# Fitting a nanobody to the helices of SdpR

A lone tryptophan, the only one in the chain, presents its broad ring from a helix of the bacterial transcriptional repressor SdpR. It belongs to the largely helical site approached here by a 122-residue nanobody. All structures and binding effects described come from computation, not from experiment.

Target sequence: MNEVFKALSDPTRRRIIQLLGHGERTAGELAASFDMTKPSMSHHFAVLKEAGLIVSRREGQQIFYALNTTVMEDVLARIWDLFGGAESKGRSDT

Starting nanobody: QVQLQESGGGSVQAGGSLKLSCAASGRDLFLFSIGWFRQAPGQDREFVATIGLRRDTDYADSVKGRFTISRDNAKNTGYLQMNSLKPEDTAVYYCAAGPPRPSRSLSYYPYWGQGTQVTVSS

The predicted pose of the binder on its target:
Amino acid sequence: MNEVFKALSDPTRRRIIQLLGHGERTAGELAASFDMTKPSMSHHFAVLKEAGLIVSRREGQQIFYALNTTVMEDVLARIWDLFGGAESKGRSDT
Amino acid sequence: QVQLQESGGGSVQAGGSLKLSCAASGRDLFLFSIGWFRQAPGQDREFVATIGLRRDTDYADSVKGRFTISRDNAKNTGYLQMNSLKPEDTAVYYCAAGPPRPSRSLSYYPYWGQGTQVTVSS
Repeated sequence: MNEVFKALSDPTRRRIIQLLGHGERTAGELAASFDMTKPSMSHHFAVLKEAGLIVSRREGQQIFYALNTTVMEDVLARIWDLFGGAESKGRSDT
Repeated sequence: QVQLQESGGGSVQAGGSLKLSCAASGRDLFLFSIGWFRQAPGQDREFVATIGLRRDTDYADSVKGRFTISRDNAKNTGYLQMNSLKPEDTAVYYCAAGPPRPSRSLSYYPYWGQGTQVTVSS
């Protein structure tokens, strides 16, 4: 969980997540959405992948990225629990 | 903060089919589960179908095998395909959005559309 929040602390990585939320994208399509060098974009993909937030597949010469929906579901569910009555540590101390 | 608008309702004869749409705006629908509920005149709003972020689904027994819930995150839209319609399916159908896991409970869903009328005649 902390690794996920650290990965999402960067606005570029949050924007990558938003783009992938609408569907799978190639590395080229994502790079075209940002005015950045290829190494800078590859770094962002690596950080998101290490956190488990995205997955990749290679198809020929192209790399496709997609959201890891299992991790995204867990992250979003925990955020909802914080607002909607998530069990606190104080409640479970006894 | 997410607005939902249903469409695709109408009148059909028993045995017919309709496909309802739930278009989202204001927020990306991929953040939410989607629920469909319905309310017949003089009745409480009842659960129809739900689909989670992982596309895991659940259906009311009365519609299982006839209705199919789906989502298209690229179009920011949820769907309810309704086949083999019966007069008992006549209701206002509501789209709802909530936390990412599917749920049958009305109170689970904070965001609601305004509804679309479905009328099935014998």

Residues are numbered sequentially along each chain, without an antibody numbering scheme. Initially, the nanobody's CDR1 reaches from the target's His22 to Trp80, CDR2 lies against Thr69, Thr70 and Glu73, and CDR3 covers the helix from Glu73 to Trp80. Each step mutates the parent, the best design so far.

## 1. F30L, L31I, L53I and R54M

Combining F30L and L31I in CDR1 with L53I and R54M in CDR2 brings a large predicted loss. In the parent, Phe30 rests on the target's Gln18, Gly21 and Leu67, Leu31 on Leu76, and Leu53 on Thr69 and Glu73. Arg54 hydrogen-bonds to the target's Thr70, which methionine is poorly equipped to do. The variant has no reliable pose, so the cause cannot be located.

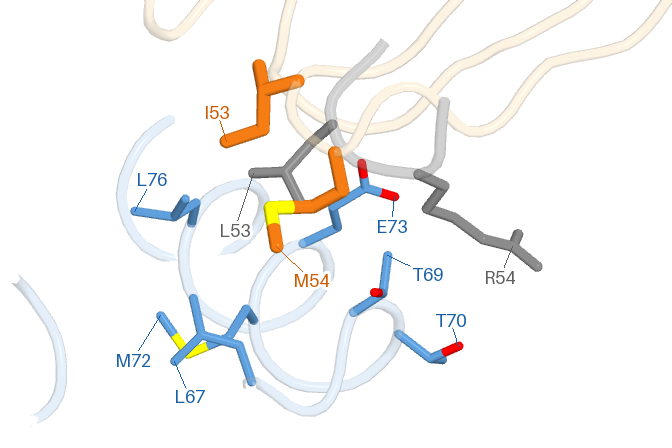
R54M and L53I near the target's Thr69, Thr70 and Glu73, with old side chains gray, new ones orange and target residues blue. Only one of the repeated predictions is pictured each time, with dashes for its possible hydrogen bonds; the text goes by what most predictions agree on, which may be fewer bonds.

## 2. D28S, F32H, L53R and P99M

With D28S and F32H in CDR1, L53R in CDR2 and P99M in CDR3, the modelled interaction gets much weaker. The parent's Asp28 hydrogen-bonds to the target's His22, while Phe32 and Pro99 lie against Trp80. Replacing both of these rings while putting a charge at Leu53 may disturb too much packing, but no dependable pose remains to show it.

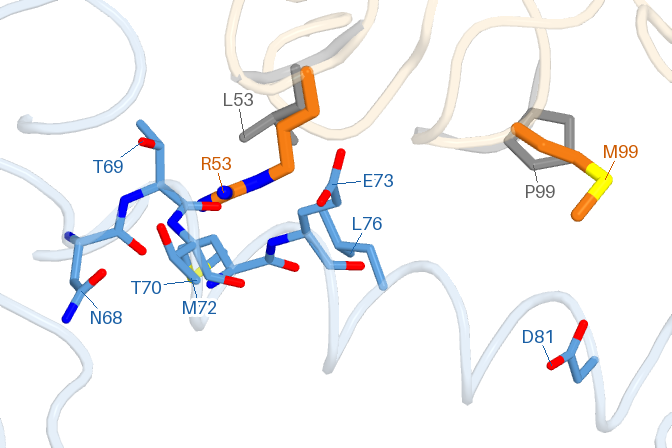
P99M and L53R, overlaid on the parent's pose, with the target's Thr69, Glu73 and Leu76.

## 3. F30W and P102R

F30W in CDR1 and P102R in CDR3 improve predicted binding. Trp30 keeps phenylalanine's contacts with the target's Gly21 and Leu67, gives up Gln18, and adds Ile17, His22 and Met72. Its larger ring plausibly covers this mostly nonpolar patch more fully. Position 102 makes no lasting contact before or after, which points toward Trp30, although the mutations are not tested separately. Both are carried forward.

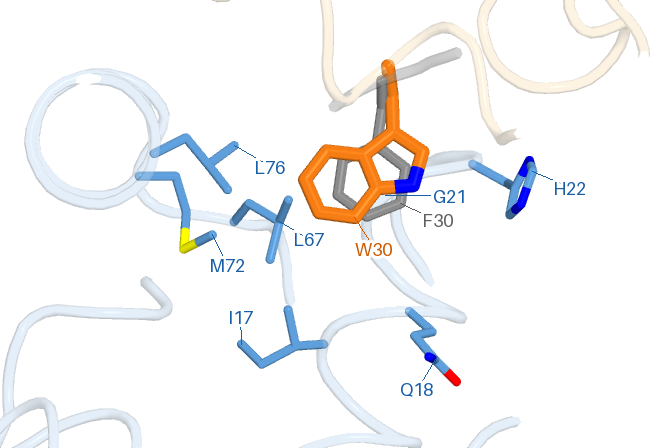
F30W among the target's Ile17, Gly21, His22, Leu67 and Met72.

## 4. R54A and P100H

The pair R54A and P100H makes the nanobody far less likely to bind, by the model. In the current parent, Arg54 forms a salt bridge with the target's Glu73, and Pro100 in CDR3 sits against Glu73, Leu76, Ala77 and Trp80. Alanine cannot form that bridge, and histidine may fit poorly in proline's compact niche. Either could explain the failure to settle into a pose.

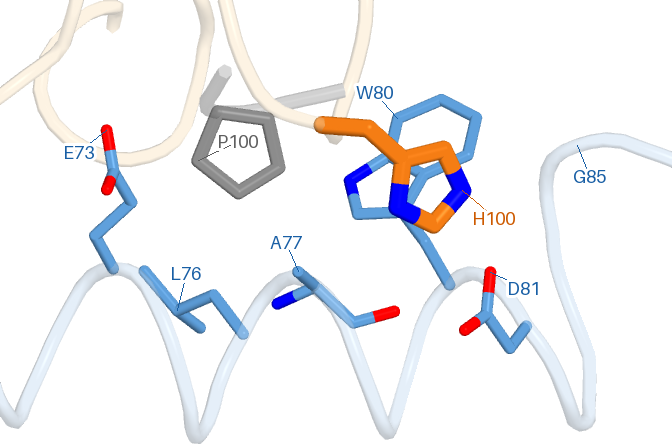
P100H, overlaid on the parent's pose, beside the target's Glu73, Leu76, Ala77 and Trp80.

## 5. W30T, R54H, P99I and P100K

Together, W30T, R54H, P99I and P100K are predicted to diminish binding sharply. They remove the nanobody's large CDR1 ring, its arginine paired with the target's Glu73, and both prolines facing Trp80. Proline restricts backbone motion, so CDR3 may lose shape as well as contact. The model finds no convincing pose.

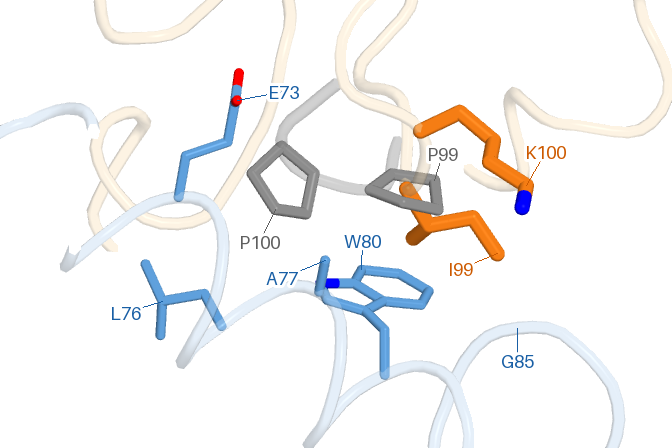
P99I and P100K, overlaid on the parent's pose, near the target's Leu76, Ala77 and Trp80.

## 6. R54L and G98R

A large predicted loss follows R54L in CDR2 and G98R in CDR3. Leucine offers no polar side-chain partner for the target's Glu73. Gly98 only grazes the target's Trp80, and arginine there could crowd the loop. With the pose uncertain, neither explanation is established, and the parent remains the design from step 3.

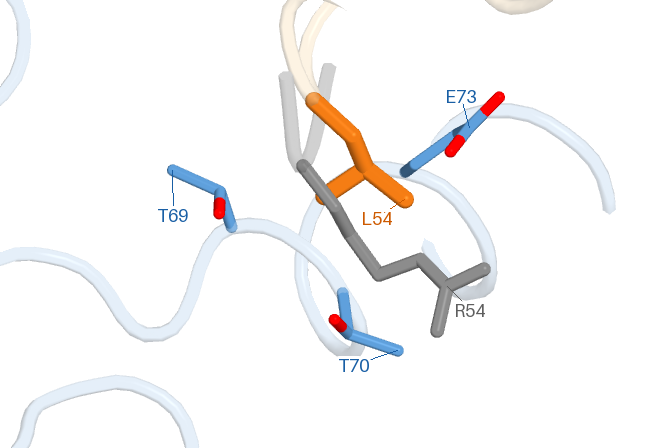
R54L beside the target's Thr69, Thr70 and Glu73.

## 7. D28T

On its own, D28T greatly reduces predicted binding. Asp28 in CDR1 both rests against the target's His22 and hydrogen-bonds to it, whereas threonine hardly reaches it. A carboxylate is a good acceptor for a histidine ring, and this single mutation suggests that the pairing matters considerably.

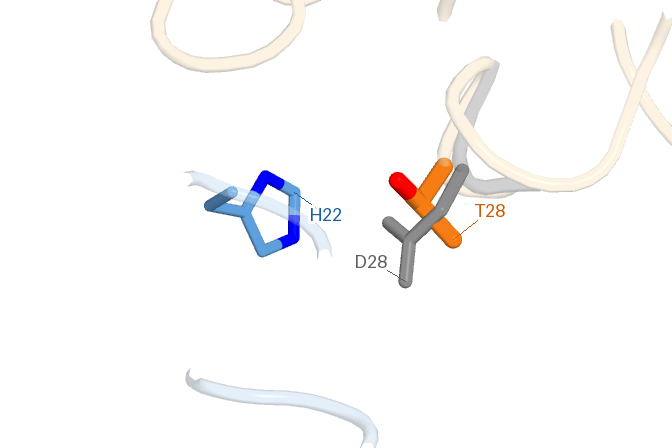
D28T next to the target's His22.

## 8. G52S

The single CDR2 mutation G52S gives a predicted gain. Glycine makes no persistent contact, but serine hydrogen-bonds to the target's Glu73. The nanobody's Arg54 trades its salt bridge with Glu73 for a backbone hydrogen bond, and its Asp56 no longer lies close to that like charge. A small hydroxyl thus seems to help the loop arrange itself around the carboxylate. Ser52 joins the parent.

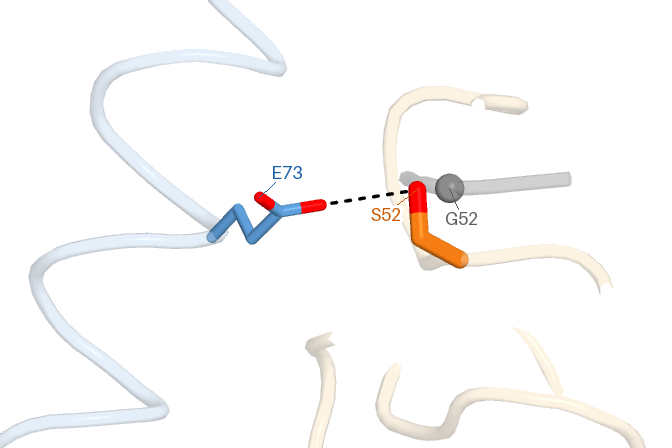
G52S beside the target's Glu73.

## 9. R27G, L31P, R54S and D56R

With R27G and L31P in CDR1 and R54S and D56R in CDR2, the modelled interaction gets stronger. Ser54 gives up arginine's contact with the target's Thr70 but adds a side-chain hydrogen bond to Glu73. Arg56 forms a salt bridge with the same glutamate, where aspartate had no steady contact, and the backbone of Leu53 also bonds to it.

Position 27 stays clear of the target, and position 31 still only brushes Leu76. The nanobody's Phe32 and Pro110 lose their packing against Trp80. The richer network around Glu73 probably outweighs this, though no single mutation can be credited. All four are kept.

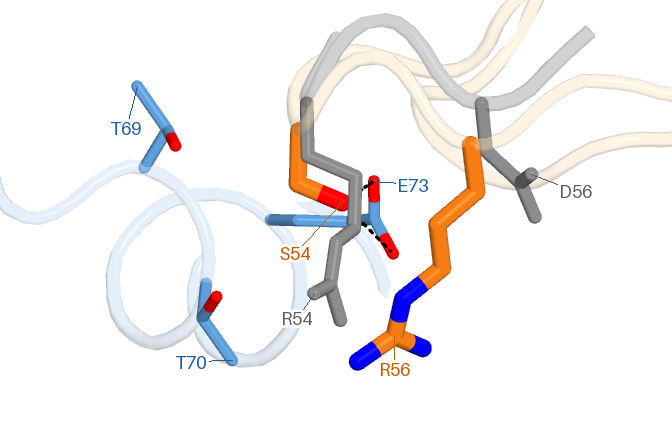
R54S and D56R with the target's Thr69, Thr70 and Glu73.

## 10. S107D

S107D in CDR3 leaves predicted binding essentially unchanged. Serine skims the target's Glu87, while aspartate skims Ala86, Lys89, Gly90 and Arg91. No salt bridge forms despite the nearby positive charges, perhaps because this tail of the target is mobile. The parent keeps Ser107.

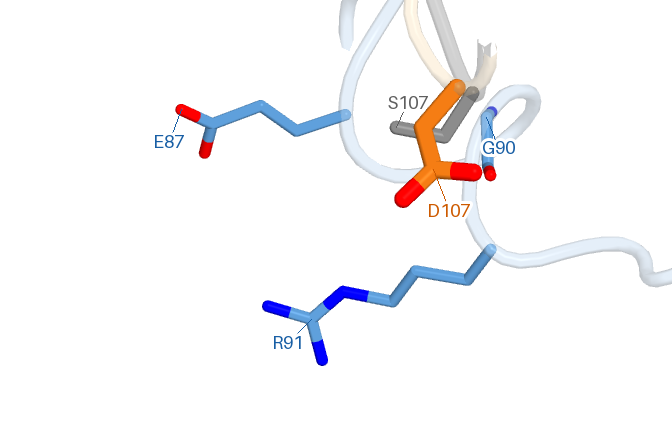
S107D near the target's Glu87, Gly90 and Arg91.

## 11. D28S, P100N, L106M and S107E

D28S in CDR1, with P100N, L106M and S107E in CDR3, produces a large predicted loss. The pose shifts, and Asn100 leaves proline's niche on the helix, barely meeting the target's Glu87 and Gly90. Ser28 retains a hydrogen bond to the target's His22 but not the packing, and Ser54 no longer packs against Glu73. Met106 and Glu107 make no stable contact. The vacated niche is a likely contributor.

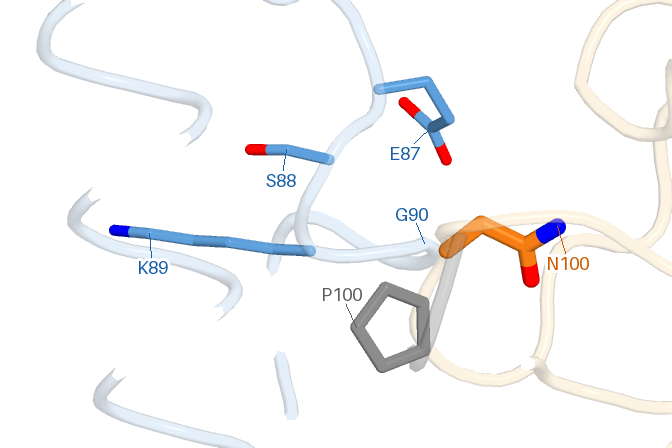
P100N near the target's Glu87 and Gly90, with the parent overlaid on the new pose.

## 12. S52R and S54N

After S52R and S54N in CDR2, predicted binding is much reduced. Arg52 makes a salt bridge with the target's Glu73, and Asn54 still hydrogen-bonds to it, but the backbone bond from position 54 disappears. The nanobody's Leu53 also loses its packing on Thr69, and Arg101 its packing on Glu73. The larger side chains may spoil a close fit that an extra salt bridge cannot replace.

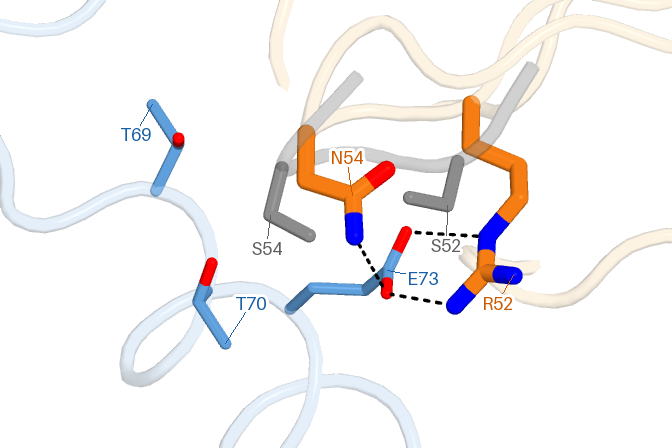
S52R and S54N with the target's Thr69, Thr70 and Glu73.

## 13. S54D

S54D brings no appreciable predicted gain or loss. Aspartate keeps the backbone bond to the target's Glu73 and exchanges serine's side-chain bond to it for hydrogen bonds with Thr69 and Thr70. The trade appears even, so this position can accept a short acid. Ser54 stays in the parent.

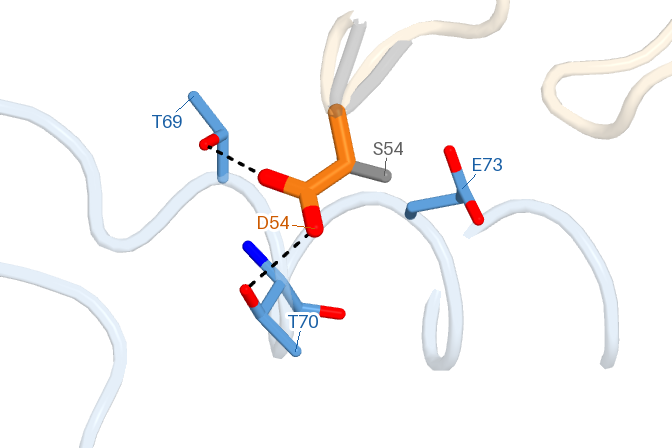
S54D beside the target's Thr69, Thr70 and Glu73.

## 14. S54E and P110E

S54E in CDR2 and P110E in CDR3 are predicted to diminish binding greatly. Glu54 hydrogen-bonds to the target's Thr70, but it lacks serine's side-chain bond to Glu73 and brings a like charge close to it. Glu110 packs against the target's Trp80, which proline only grazed, and against Lys89. The nanobody's Arg101 gains a salt bridge with Glu73. Repulsion from the longer acid at 54 may outweigh these additions, though Glu110 could also carry a cost.

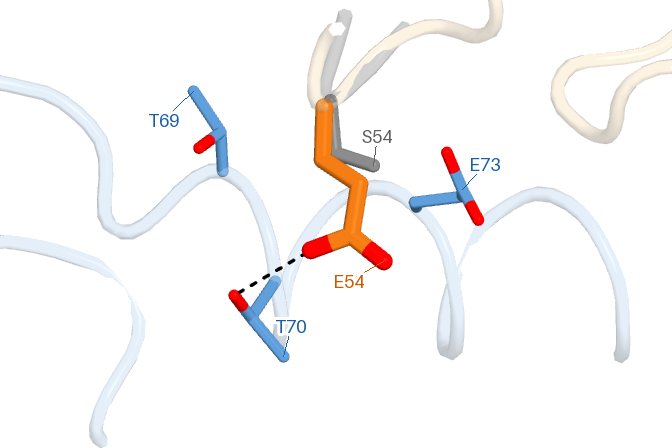
S54E beside the target's Thr69, Thr70 and Glu73.

## 15. D28L and R56K

Carrying D28L and R56K, the nanobody is much less likely to bind, by the model. Lys56 preserves the salt bridge with the target's Glu73. Leu28 touches the target's His22 but cannot hydrogen-bond to it, and His22 also loses the packing of Trp30 and the backbone bond from the nanobody's framework Asn73. Together with step 7, this suggests that Asp28 steadies several neighbouring contacts.

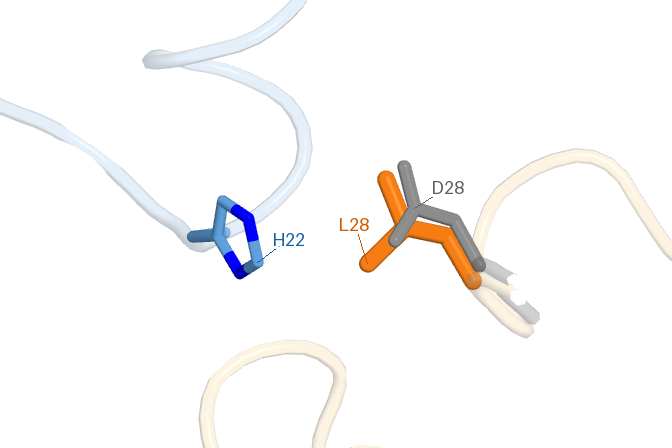
D28L next to the target's His22.

## 16. S52H, L53V, L106Y and P110L

S52H and L53V in CDR2, with L106Y and P110L in CDR3, make the modelled interaction far weaker. His52 loses serine's hydrogen bond to the target's Glu73. Val53 touches Glu73 and Leu76 but gives up Thr69, Met72 and the backbone bond. Elsewhere, the nanobody's Trp30, Ser54 and Pro100 lose packing on His22, Thr69 and Glu73, respectively. Tyr106 finds no partner, and Leu110's packing against the target's Trp80 apparently cannot offset the loosened interface.

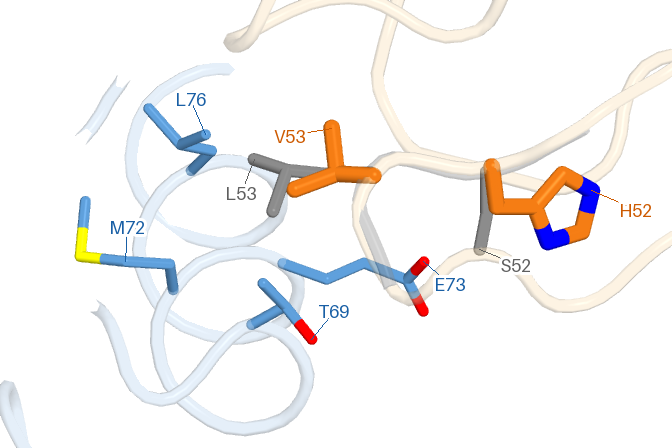
L53V and S52H with the target's Thr69, Met72, Glu73 and Leu76.

## What SdpR asks of a binder

The best design is that of step 9, carrying R27G, F30W, L31P, G52S, R54S, D56R and P102R. Its predicted binding is far better than that of the starting nanobody, and its interface is modelled with confidence.

Final nanobody: QVQLQESGGGSVQAGGSLKLSCAASGGDLWPFSIGWFRQAPGQDREFVATISLSRRTDYADSVKGRFTISRDNAKNTGYLQMNSLKPEDTAVYYCAAGPPRRSRSLSYYPYWGQGTQVTVSS

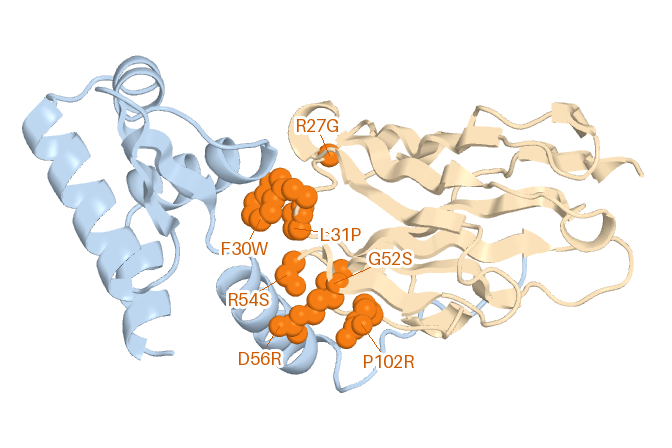
The final complex, with the target pale blue, the nanobody pale orange and side chains that differ from the start shown as orange spheres.

The predictions favor three groups of contacts. At the target's His22, they favor aspartate at nanobody position 28, supported by backbone bonds from framework Asn73 and Ala74. Alongside it, a large aromatic at 30 covers the target's Ile17, Gly21, Leu67 and Met72.

Around the target's Glu73, they favor serine at 52, leucine at 53, serine or aspartate at 54, and a positive charge at 56. Along the same helix, they favor prolines at 99 and 100 against Trp80, with Arg101 pairing with the target's Asp74, although these three residues are never mutated alone.

The modelled results argue against replacing Asp28 and, less directly, against bulk at 52, a long acid at 54 or giving up Pro100. Light contact with the target's tail brings no predicted benefit.